# A Nanobody on an S24 Family Peptidase: Side Chains at the Interface

The surface covered here is built mostly from strands, with a few loop residues beside them, and it mixes greasy side chains with charged ones. It belongs to the target, an S24 family peptidase from Sulfuriflexus. The binder is a nanobody. Every structure and binding effect below is computed from models, not measured. Residues are numbered straight along each chain.

Target sequence: MSGGCTSDVTEPFALQALGDSMEPEFEDGAIIIVDQAAPCGNGSYVVLDYQGETHFRQYVEEDGKKYMRPLNTAYETVELAEPFSVRGVVIQKYFKRKRTHYDWTTKEIAVARVTS

Starting binder sequence: QVQLVESGGGVVQTGDSLMLSCTVSGHTSNRFADGWFRQTPRKQREFVAAISWSGDYTIYGNSVKGRFTVSRDNAKNMVYLRMNSLKPEDTAVYFCAVQKNGPVLNGFIDSYVYWGQGTQVTVSS

Predicted starting complex, target first:
């Protein structure tokens, strides 16, 4: 009997993609489920704030630099050379009655934490 | 400056329906998404619903999904919240707000930059 196993754990939240910058993987109008508790890792799909704007992009680490990359090649990749903050990592997509899962639990991602 | 004015609040009975309206005026050249939030005494504002500028996309808070419908009429600069099957726990001050532009329709309170004064909805048992 699993009654009482629920807790006040941070719940993932739903957003809806607007536009085509993350096509073909994320269609305009796709519902994305975002987990605030997940660390941002190389290759993950993220919602982040950069220079006062919210973005939905692939997070990329390459040659010691960090980037936000749209999946649609008509849009440009932007280096995250200034401070940014990640609202969360996409763990699911729902579009036209199809649910896709993005499994980040198997990634070997080094999470940078300030330990001073 | 964008101004938002909510109307349509009042006292209703459990099970009733009510429609709230939000008039969005001011600097209207911006094509903003809009949201509804609500607040009870001593609680933080709770996300209720949001709608894209086009009206094509909507998202709802878990507590109201299936009962509430958000819509808009851009020709009239109006955003609406149809509330069906009202319960006493829906009693709150309801706020209309404008979401700053971005690639996701969301319920993040800090993504909403202009707010109305609120309208009271009271649901009696």
């Amino acid at each position: 009997m699993s009654g009482g196993c629920t807790s006040d754990v941070t719940e993932p939240f739903a957003l809806q993609a607007l536009g085509d910058s993350m096509e073909p993987e994320f269609e305009d109008g796709a519902i994305i489920i975002v987990d605030q508790a997940a660390p941002c890792g190389n290759g993950s799909y993220v919602v982040l704030d950069y220079q006062g704007e919210t973005h939905f992009r692939q997070y990329v680490e390459e040659d010691g630099k960090k980037y936000m990359r749209p999946l649609n090649t008509a849009y440009e990749t932007v280096e995250l050379a200034e401070p940014f903050s990640v609202r969360g990592v996409v763990i699911q997509k729902y579009f036209k009655r199809k649910r896709t899962h993005y499994d980040w639990t198997t990634k070997e991602i080094a999470v940078a934490r300030v330990t001073s | 400056q964008v101004q938002l004015v909510e109307s349509g609040g009042g006292v209703v009975q459990t099970g009733d329906s009510l429609m709230l309206s939000c008039t969005v005026s001011g600097h209207t050249s911006n094509r903003f998404a809009d949201g509804w939030f609500r607040q009870t005494p001593r609680k933080q504002r709770e996300f209720v619903a949001a709608i894209s500028w086009s009206g094509d996309y909507t998202i709802y808070g878990n507590s109201v999904k299936g009962r509430f419908t958000v819509s808009r009429d851009n020709a009239k600069n109006m955003v609406y919240l149809r509330m069906n099957s009202l319960k006493p726990e829906d009693t709150a001050v309801y706020f209309c707000a404008v979401q700053k532009n971005g690639p996701v329709l969301n319920g993040f309170i800090d993504s909403y930059v202009y707010w109305g004064q609120g309208t009271q909805v009271t649901v009696s048992s």

On the target, the patch includes Phe13 to Ala17 and Glu53 to Arg57 in strands, Arg87 in another strand, and Leu18 and Asp28 in loops. The starting binder reaches it with two loops. In CDR2, Tyr57 packs on Gln16, Leu18, Asp28 and Gly29 and hydrogen-bonds to Asp28. In CDR3, Pro103, Val104, Leu105 and Phe108 cover mainly greasy residues, while Asp110 forms a salt bridge with Arg87. This design is the first incumbent, and each trial alters the incumbent of its moment.

1. Does binding to the target get better or worse with the Tyr57Pro/Gly102Val/Asp110Glu variant? Much worse, most likely. The model finds no dependable placement for the variant, so its new contacts cannot be read. In the incumbent, Tyr57 both packs and hydrogen-bonds, Gly102 only grazes target Leu18, and Asp110 pairs with target Arg87. Proline has neither the ring nor the hydroxyl of tyrosine, which may be part of the cost. The incumbent stands.

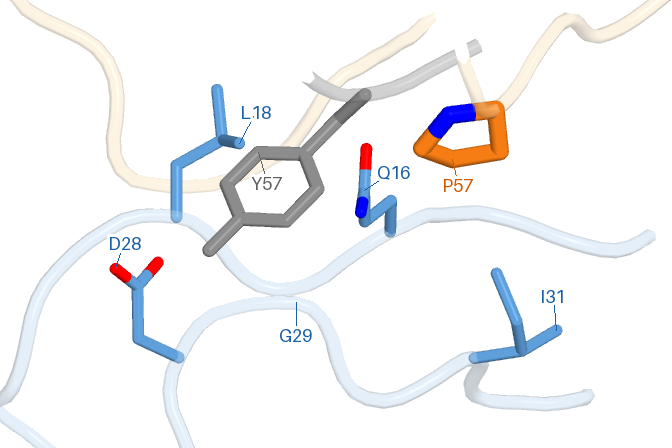
Close-up of binder mutation Tyr57Pro, old side chain gray and new one orange, with target residues Gln16, Leu18, Asp28, Gly29 and Ile31 in blue. Only one of the repeated predictions is pictured each time, with dashes for its possible hydrogen bonds; the text goes by what most predictions agree on, which may be fewer bonds.

2. What is the binding outcome of Pro103Glu/Asn106Gly, both in CDR3? A predicted improvement. Pro103 packs on target Thr54, His55 and Phe56; Glu103 gives that up but keeps the backbone pairing with Leu18, and its side chain hydrogen-bonds to the backbone of Phe56 and forms a salt bridge with Arg57. Residue 106 touches Leu15 only lightly before and after. Elsewhere, Thr58 loses its hydrogen bond to Gln16 and Phe108 its packing on Leu15. The likeliest gain is glutamate's negative charge meeting Arg57. Both mutations enter the incumbent.

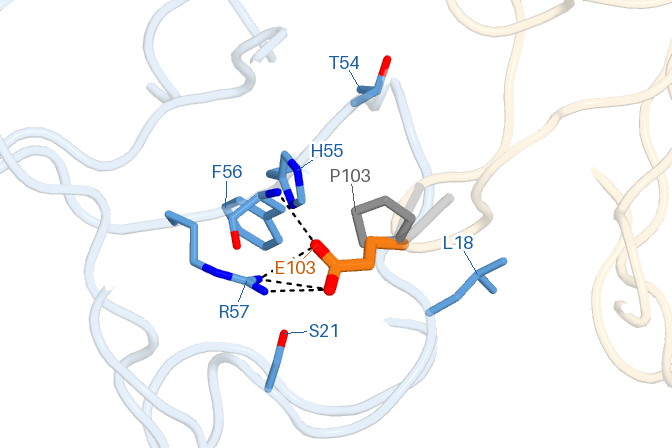
Close-up of binder mutation Pro103Glu with target residues Leu18, Ser21, Thr54, His55, Phe56 and Arg57.

3. Does Ser52Gln/Glu103Lys/Leu105Asn hurt the binder's binding? Yes, the prediction is a large loss, with no reliable pose. Ser52, in CDR2, and Leu105, in CDR3, both pack on target Leu18 in the incumbent, and Leu105 also pairs with Gln16 through the backbone. Lysine at 103 would set a positive charge where Glu103 meets the positive Arg57, a plausible source of repulsion, though the three changes cannot be separated. None is kept.

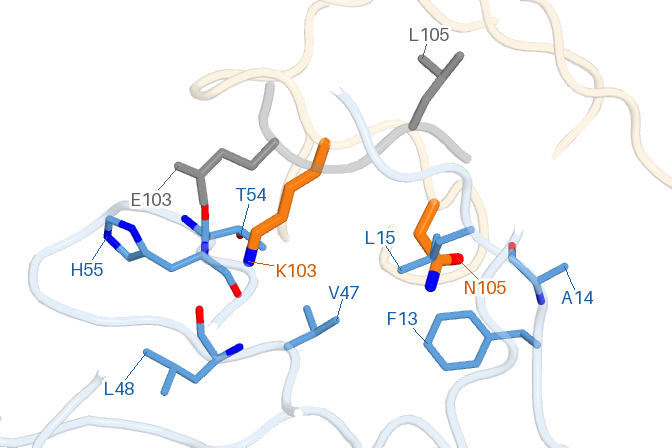
Close-up of binder mutations Glu103Lys and Leu105Asn, laid onto the earlier design's pose, with target residues Phe13, Ala14, Leu15, Val47, Leu48, Thr54 and His55.

4. What is the net effect on binding when the incumbent is altered to give Ser52Glu/Gly107Arg? A large net loss, by prediction, and again the model cannot settle the complex. Ser52 packs on target Leu18, and Gly107, in CDR3, just brushes Leu15. Arginine is far bulkier than glycine and may not fit so close to the target, but glutamate at 52 could equally be at fault. The incumbent is unchanged.

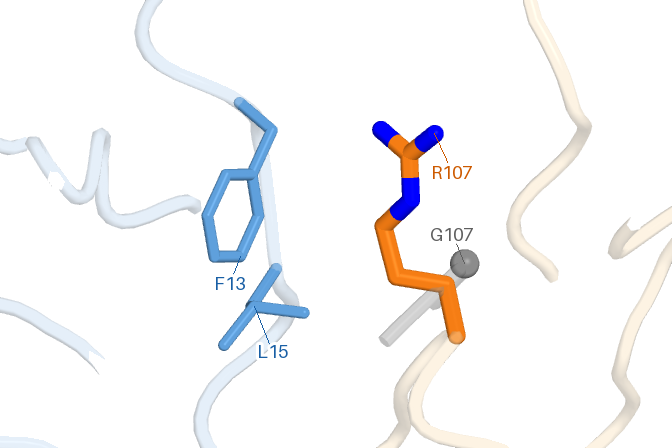
Close-up of binder mutation Gly107Arg with target residues Phe13 and Leu15.

5. Consider Leu105Ile/Phe108Trp, two greasy-for-greasy swaps in CDR3. Does the pair raise, lower or preserve binding to the target? It is expected to lower it, plainly but not drastically. Ile105 keeps both the backbone pairing with Gln16 and the packing on Leu18. Trp108 keeps Phe108's packing on Val47, Thr54 and Arg87 and adds Phe13 and Asp49. Binder Ile59 gains packing on Ala14, and Asp110 no longer crowds the like-charged Asp49. These contacts do not explain the loss. Both swaps are dropped.

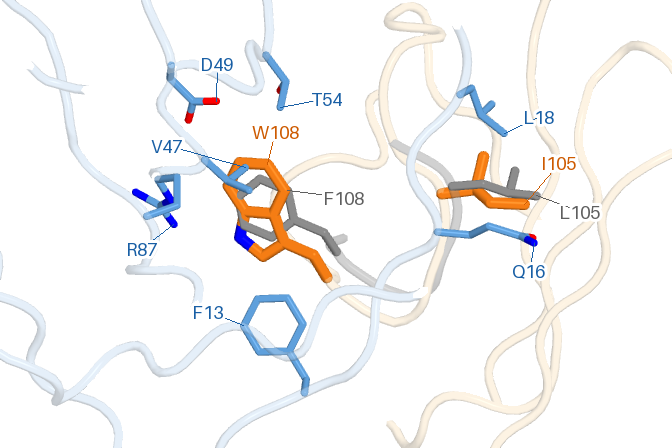
Close-up of binder mutations Phe108Trp and Leu105Ile with target residues Phe13, Gln16, Leu18, Val47, Asp49, Thr54 and Arg87.

6. With Gly107Ile/Asp110Pro, does binding get better or worse? Far worse, most likely, and no pose can be trusted. Gly107 lies lightly against target Leu15. Asp110 forms a salt bridge with Arg87 while sitting near Asp49, which is also negative. Proline carries no charge to offer Arg87, which may outweigh any relief from Asp49; bulk at 107 is a rival explanation. The incumbent holds.

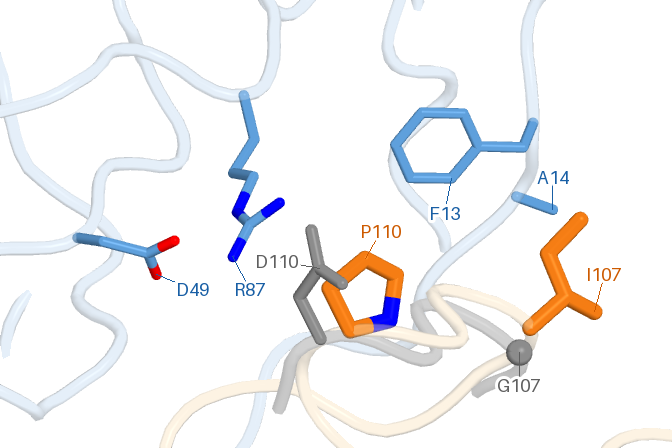
Close-up of binder mutations Asp110Pro and Gly107Ile with target residues Phe13, Ala14, Asp49 and Arg87.

7. What is the binding outcome of Ser52Ile/Asp110Ala? A large predicted reduction, without a credible pose. Before the change, Ser52 packs on target Leu18 and Asp110 holds its salt bridge with Arg87. Alanine cannot make that charged contact, which may contribute, but isoleucine at 52 is changed at the same time. Neither mutation is carried on.

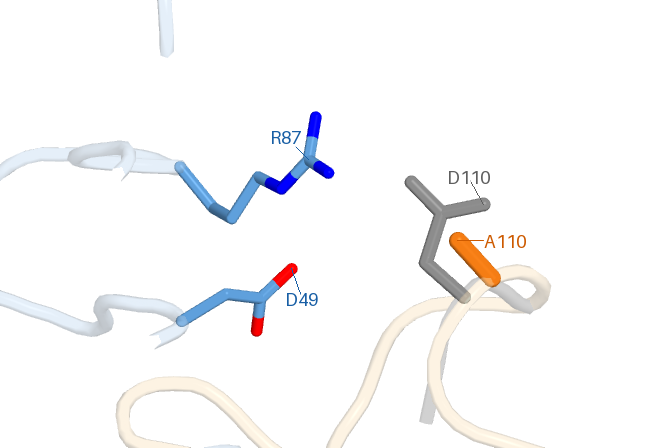
Close-up of binder mutation Asp110Ala, laid onto the earlier design's pose, with target residues Asp49 and Arg87.

8. Does Lys100Arg/Asn101Ser, at the start of the CDR3 contact, hurt binding? No, it is predicted to help. Lys100 merely grazes target Gly52; Arg100 hydrogen-bonds to the backbone of Gly52 and pairs with Thr54 backbone to backbone. Asn101 packs on Glu53; Ser101 instead packs on Thr54 and hydrogen-bonds to its backbone. Phe32, in CDR1, now packs on Glu53, Phe108 lets go of Thr54, and Asp110 is no longer close to Asp49. The added polar contacts probably help, with credit shared. Both mutations join the incumbent.

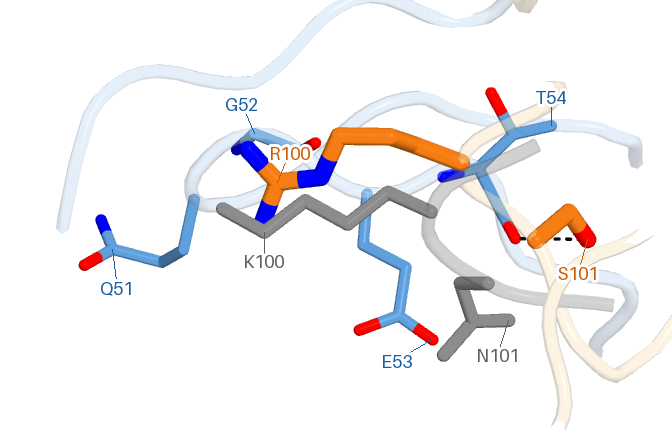
Close-up of binder mutations Lys100Arg and Asn101Ser with target residues Gln51, Gly52, Glu53 and Thr54.

9. What is the net effect on binding when the incumbent becomes the Tyr57Phe/Glu103Val variant? A large net loss is predicted, and the pose is too uncertain to read. Tyr57 hydrogen-bonds to target Asp28, and Glu103 forms a salt bridge with Arg57. Phenylalanine keeps the ring but lacks the hydroxyl, and valine lacks the charge, so losing polar partners is a reasonable suspicion. The incumbent remains.

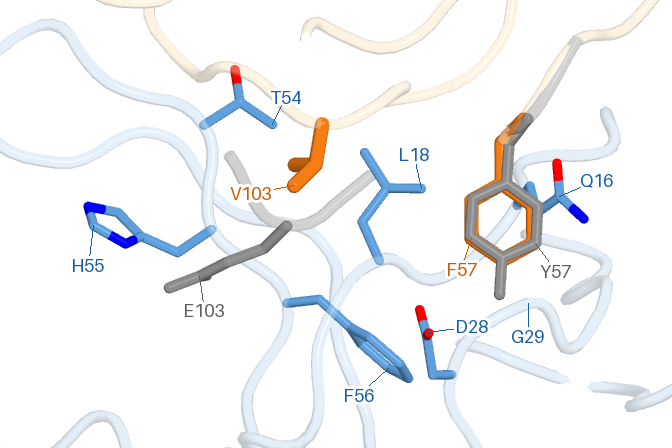
Close-up of binder mutations Tyr57Phe and Glu103Val, laid onto the earlier design's pose, with target residues Gln16, Leu18, Asp28, Gly29, Thr54, His55 and Phe56.

10. Consider Ser52Asn/Gly102Arg/Ser111Met. Does it raise, lower or preserve binding? It raises it, according to the prediction. Asn52 touches target Leu18 more lightly than Ser52 did. Gly102 barely met Leu18 and Glu53, whereas Arg102 forms a salt bridge with Glu53. Ser111 packed on Thr54 alone; Met111 adds Leu15 and Arg87. Phe108 moves its packing from Arg87 to Gln36, and Asp110 exchanges its salt bridge with Arg87 for a hydrogen bond from its own backbone. Opposite charges at 102 and Glu53 offer one likely reason, but the trial does not isolate it. All three mutations are adopted.

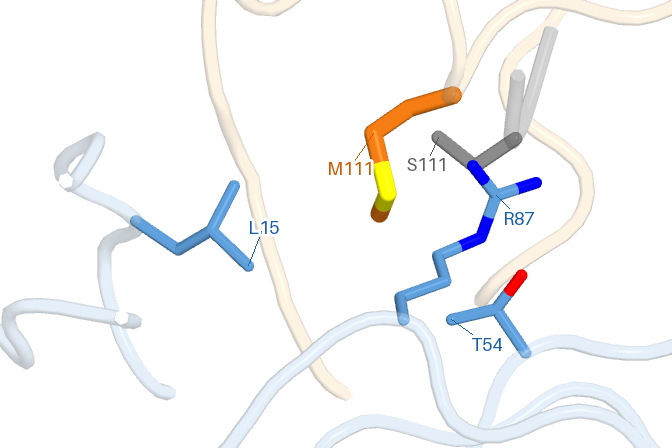
Close-up of binder mutation Ser111Met with target residues Leu15, Thr54 and Arg87.

11. Is binding better or worse with Tyr57His/Ser101Arg/Leu105Tyr? Much worse, most likely, with no pose to rely on. The mutations disturb Tyr57's contacts around target Asp28, Ser101's hydrogen bond to the Thr54 backbone, and Leu105's packing on Leu18. Tyrosine is larger and more polar than leucine and may suit that greasy contact poorly, but any of the three could be responsible. The incumbent stays.

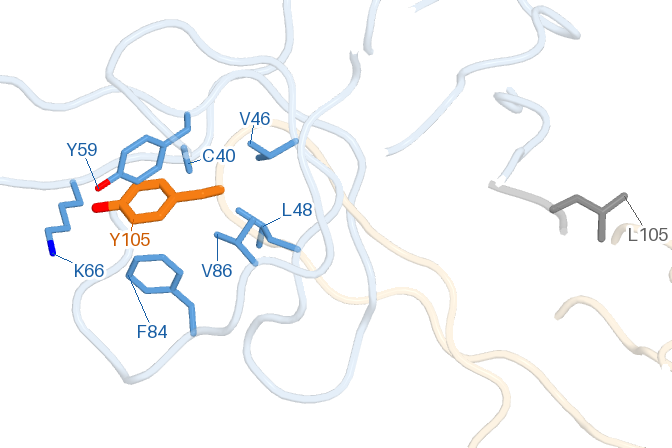
Close-up of binder mutation Leu105Tyr, laid onto the earlier design's pose, with target residues Cys40, Val46, Leu48, Tyr59, Lys66, Phe84 and Val86.

12. What is the binding outcome of Val104Met/Gly106Met? A large reduction, as modelled, even though contacts are gained. Val104 packs on target Leu15 and Phe56; Met104 adds Val47, Thr54 and His55. Gly106 skims Ala14 and Leu15, while Met106 packs on Leu15. In exchange, Glu103 loses its hydrogen bond to the Phe56 backbone and Met111 its packing on Leu15. Two longer side chains may be crowding their neighbors. Both are rejected.

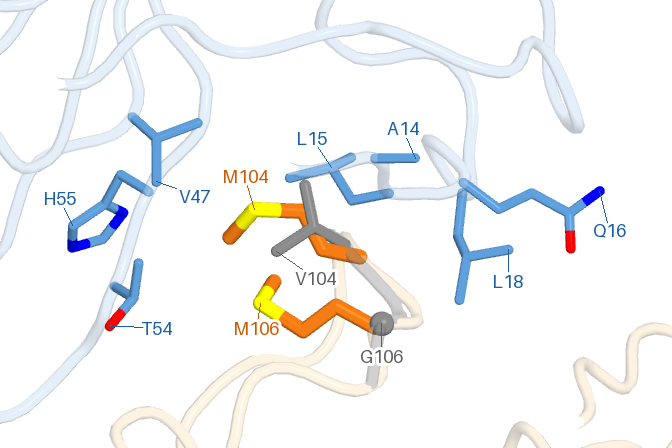
Close-up of binder mutations Val104Met and Gly106Met with target residues Ala14, Leu15, Gln16, Leu18, Val47, Thr54 and His55.

13. Does Arg100Thr/Glu103Ser/Leu105Ser hurt binding? Yes, severely, by prediction. The binder shifts on the target. Thr100 and Ser103 hold no lasting contact, and Ser105 only skims Leu18. Phe32 comes off Glu53, and Tyr57 loses Leu18 and its hydrogen bond to Asp28. Serine offers neither glutamate's charge nor leucine's greasy bulk, which may be why the grip fails. The incumbent is kept.

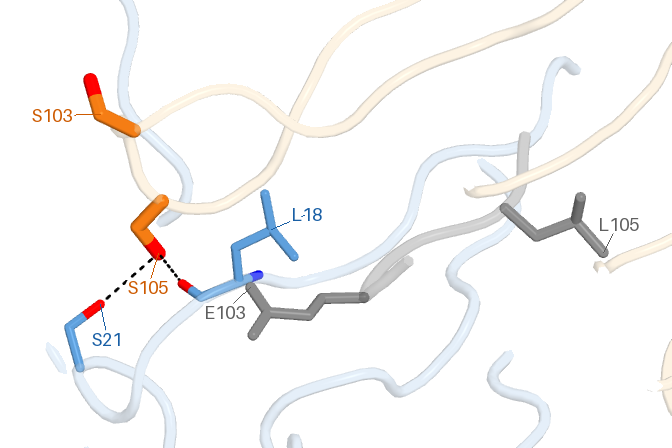
Close-up of binder mutations Glu103Ser and Leu105Ser, with the old binder laid onto the new pose and target residues Leu18 and Ser21.

14. What is the net effect on binding of altering the incumbent to Phe32His/Asp110Trp? A large net loss, the model suggests, with no firm pose. Phe32 packs on target Glu53, and Asp110 now meets Arg87 only through a backbone hydrogen bond. Those contacts alone do not account for so large a drop, nor show which mutation matters more. Neither is retained.

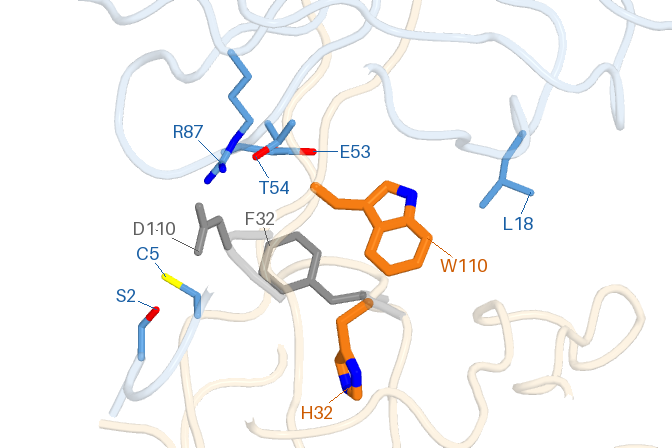
Close-up of binder mutations Asp110Trp and Phe32His, laid onto the earlier design's pose, with target residues Ser2, Cys5, Leu18, Glu53, Thr54 and Arg87.

15. Consider Arg100Ser/Ile109Met. Does it raise, lower or preserve binding? It preserves it, as far as the prediction can tell. Ser100 gives up the side-chain hydrogen bond and packing at target Gly52 but keeps the backbone pairing with Thr54. Residue 109 has no steady contact either way. The arginine side chain may therefore add little, unless the change at 109 offsets its loss. With no gain, the incumbent is left alone.

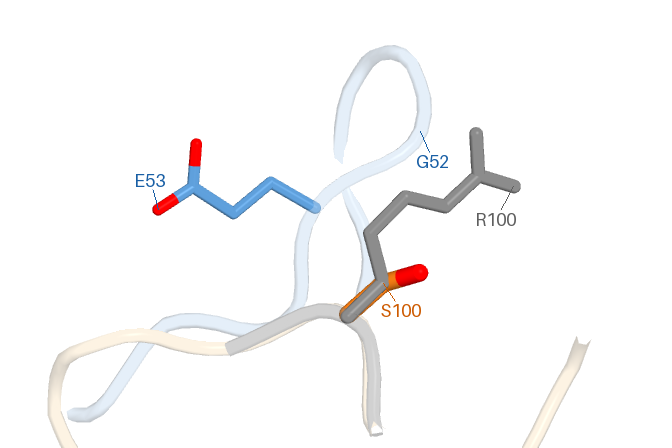
Close-up of binder mutation Arg100Ser with target residues Gly52 and Glu53.

16. Does binding get better or worse with Phe32Ser/Leu105Asp? Far worse, most likely, and the binder adopts a different pose. Ser32 leaves target Glu53 and only grazes Asp103 and Ile109, while Asp105 finds no steady partner. A negative charge is a poor substitute for leucine against the greasy Leu18, a likely though unisolated cause. The incumbent survives.

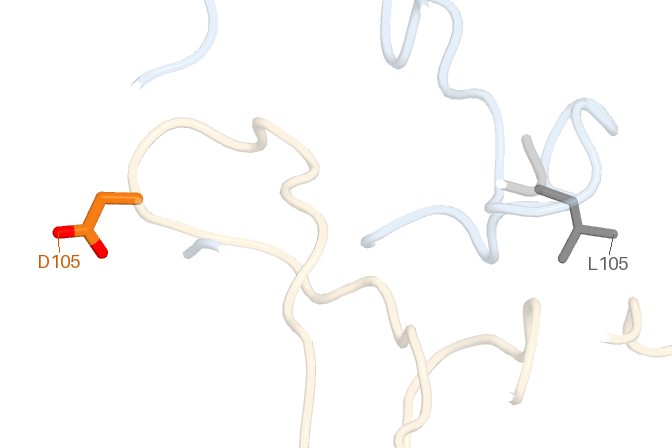
Close-up of binder mutation Leu105Asp, with the old binder laid onto the new pose and no target residue close enough to be drawn.

The overall best is thus the design adopted in trial 10, carrying Ser52Asn, Lys100Arg, Asn101Ser, Gly102Arg, Pro103Glu, Asn106Gly and Ser111Met. It is predicted to bind far better than the starting design.

Final binder sequence: QVQLVESGGGVVQTGDSLMLSCTVSGHTSNRFADGWFRQTPRKQREFVAAINWSGDYTIYGNSVKGRFTVSRDNAKNMVYLRMNSLKPEDTAVYFCAVQRSREVLGGFIDMYVYWGQGTQVTVSS

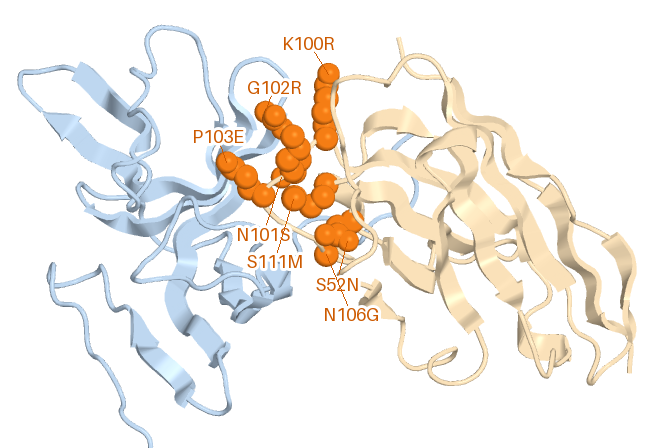
The whole final complex, target pale blue and binder pale orange, with the side chains that differ from the start shown as orange spheres.

What does this target want from a binder? Every trial combined mutations, so the predictions favor the following without proving any single position. They favor a tyrosine at 57, packing near target Leu18 and hydrogen-bonding to Asp28; proline, phenylalanine and histidine all appear in losing variants. They favor a negative side chain at 103 facing Arg57, and a positive one at 102 facing Glu53. At 105 they favor leucine against Leu18: polar, charged or aromatic replacements accompany large losses, and isoleucine a smaller one.

Position 101 does well with a small polar residue beside Thr54, and 111 with methionine over Leu15, Thr54 and Arg87. At 100, the backbone pairing with Thr54 seems to matter more than the arginine side chain. Phe32, Val104, Phe108 and Asp110 are best left in place, since no variant changing them improves the prediction. The things to avoid are bulk at 106 and 107, where glycine sits close to Leu15, and a positive charge at 103. Position 52 accepts asparagine in a winning combination, while glutamine, glutamate and isoleucine occur only in losing ones. Finally, more packing is not enough: trials 5 and 12 both gain contacts, yet are predicted to bind less well.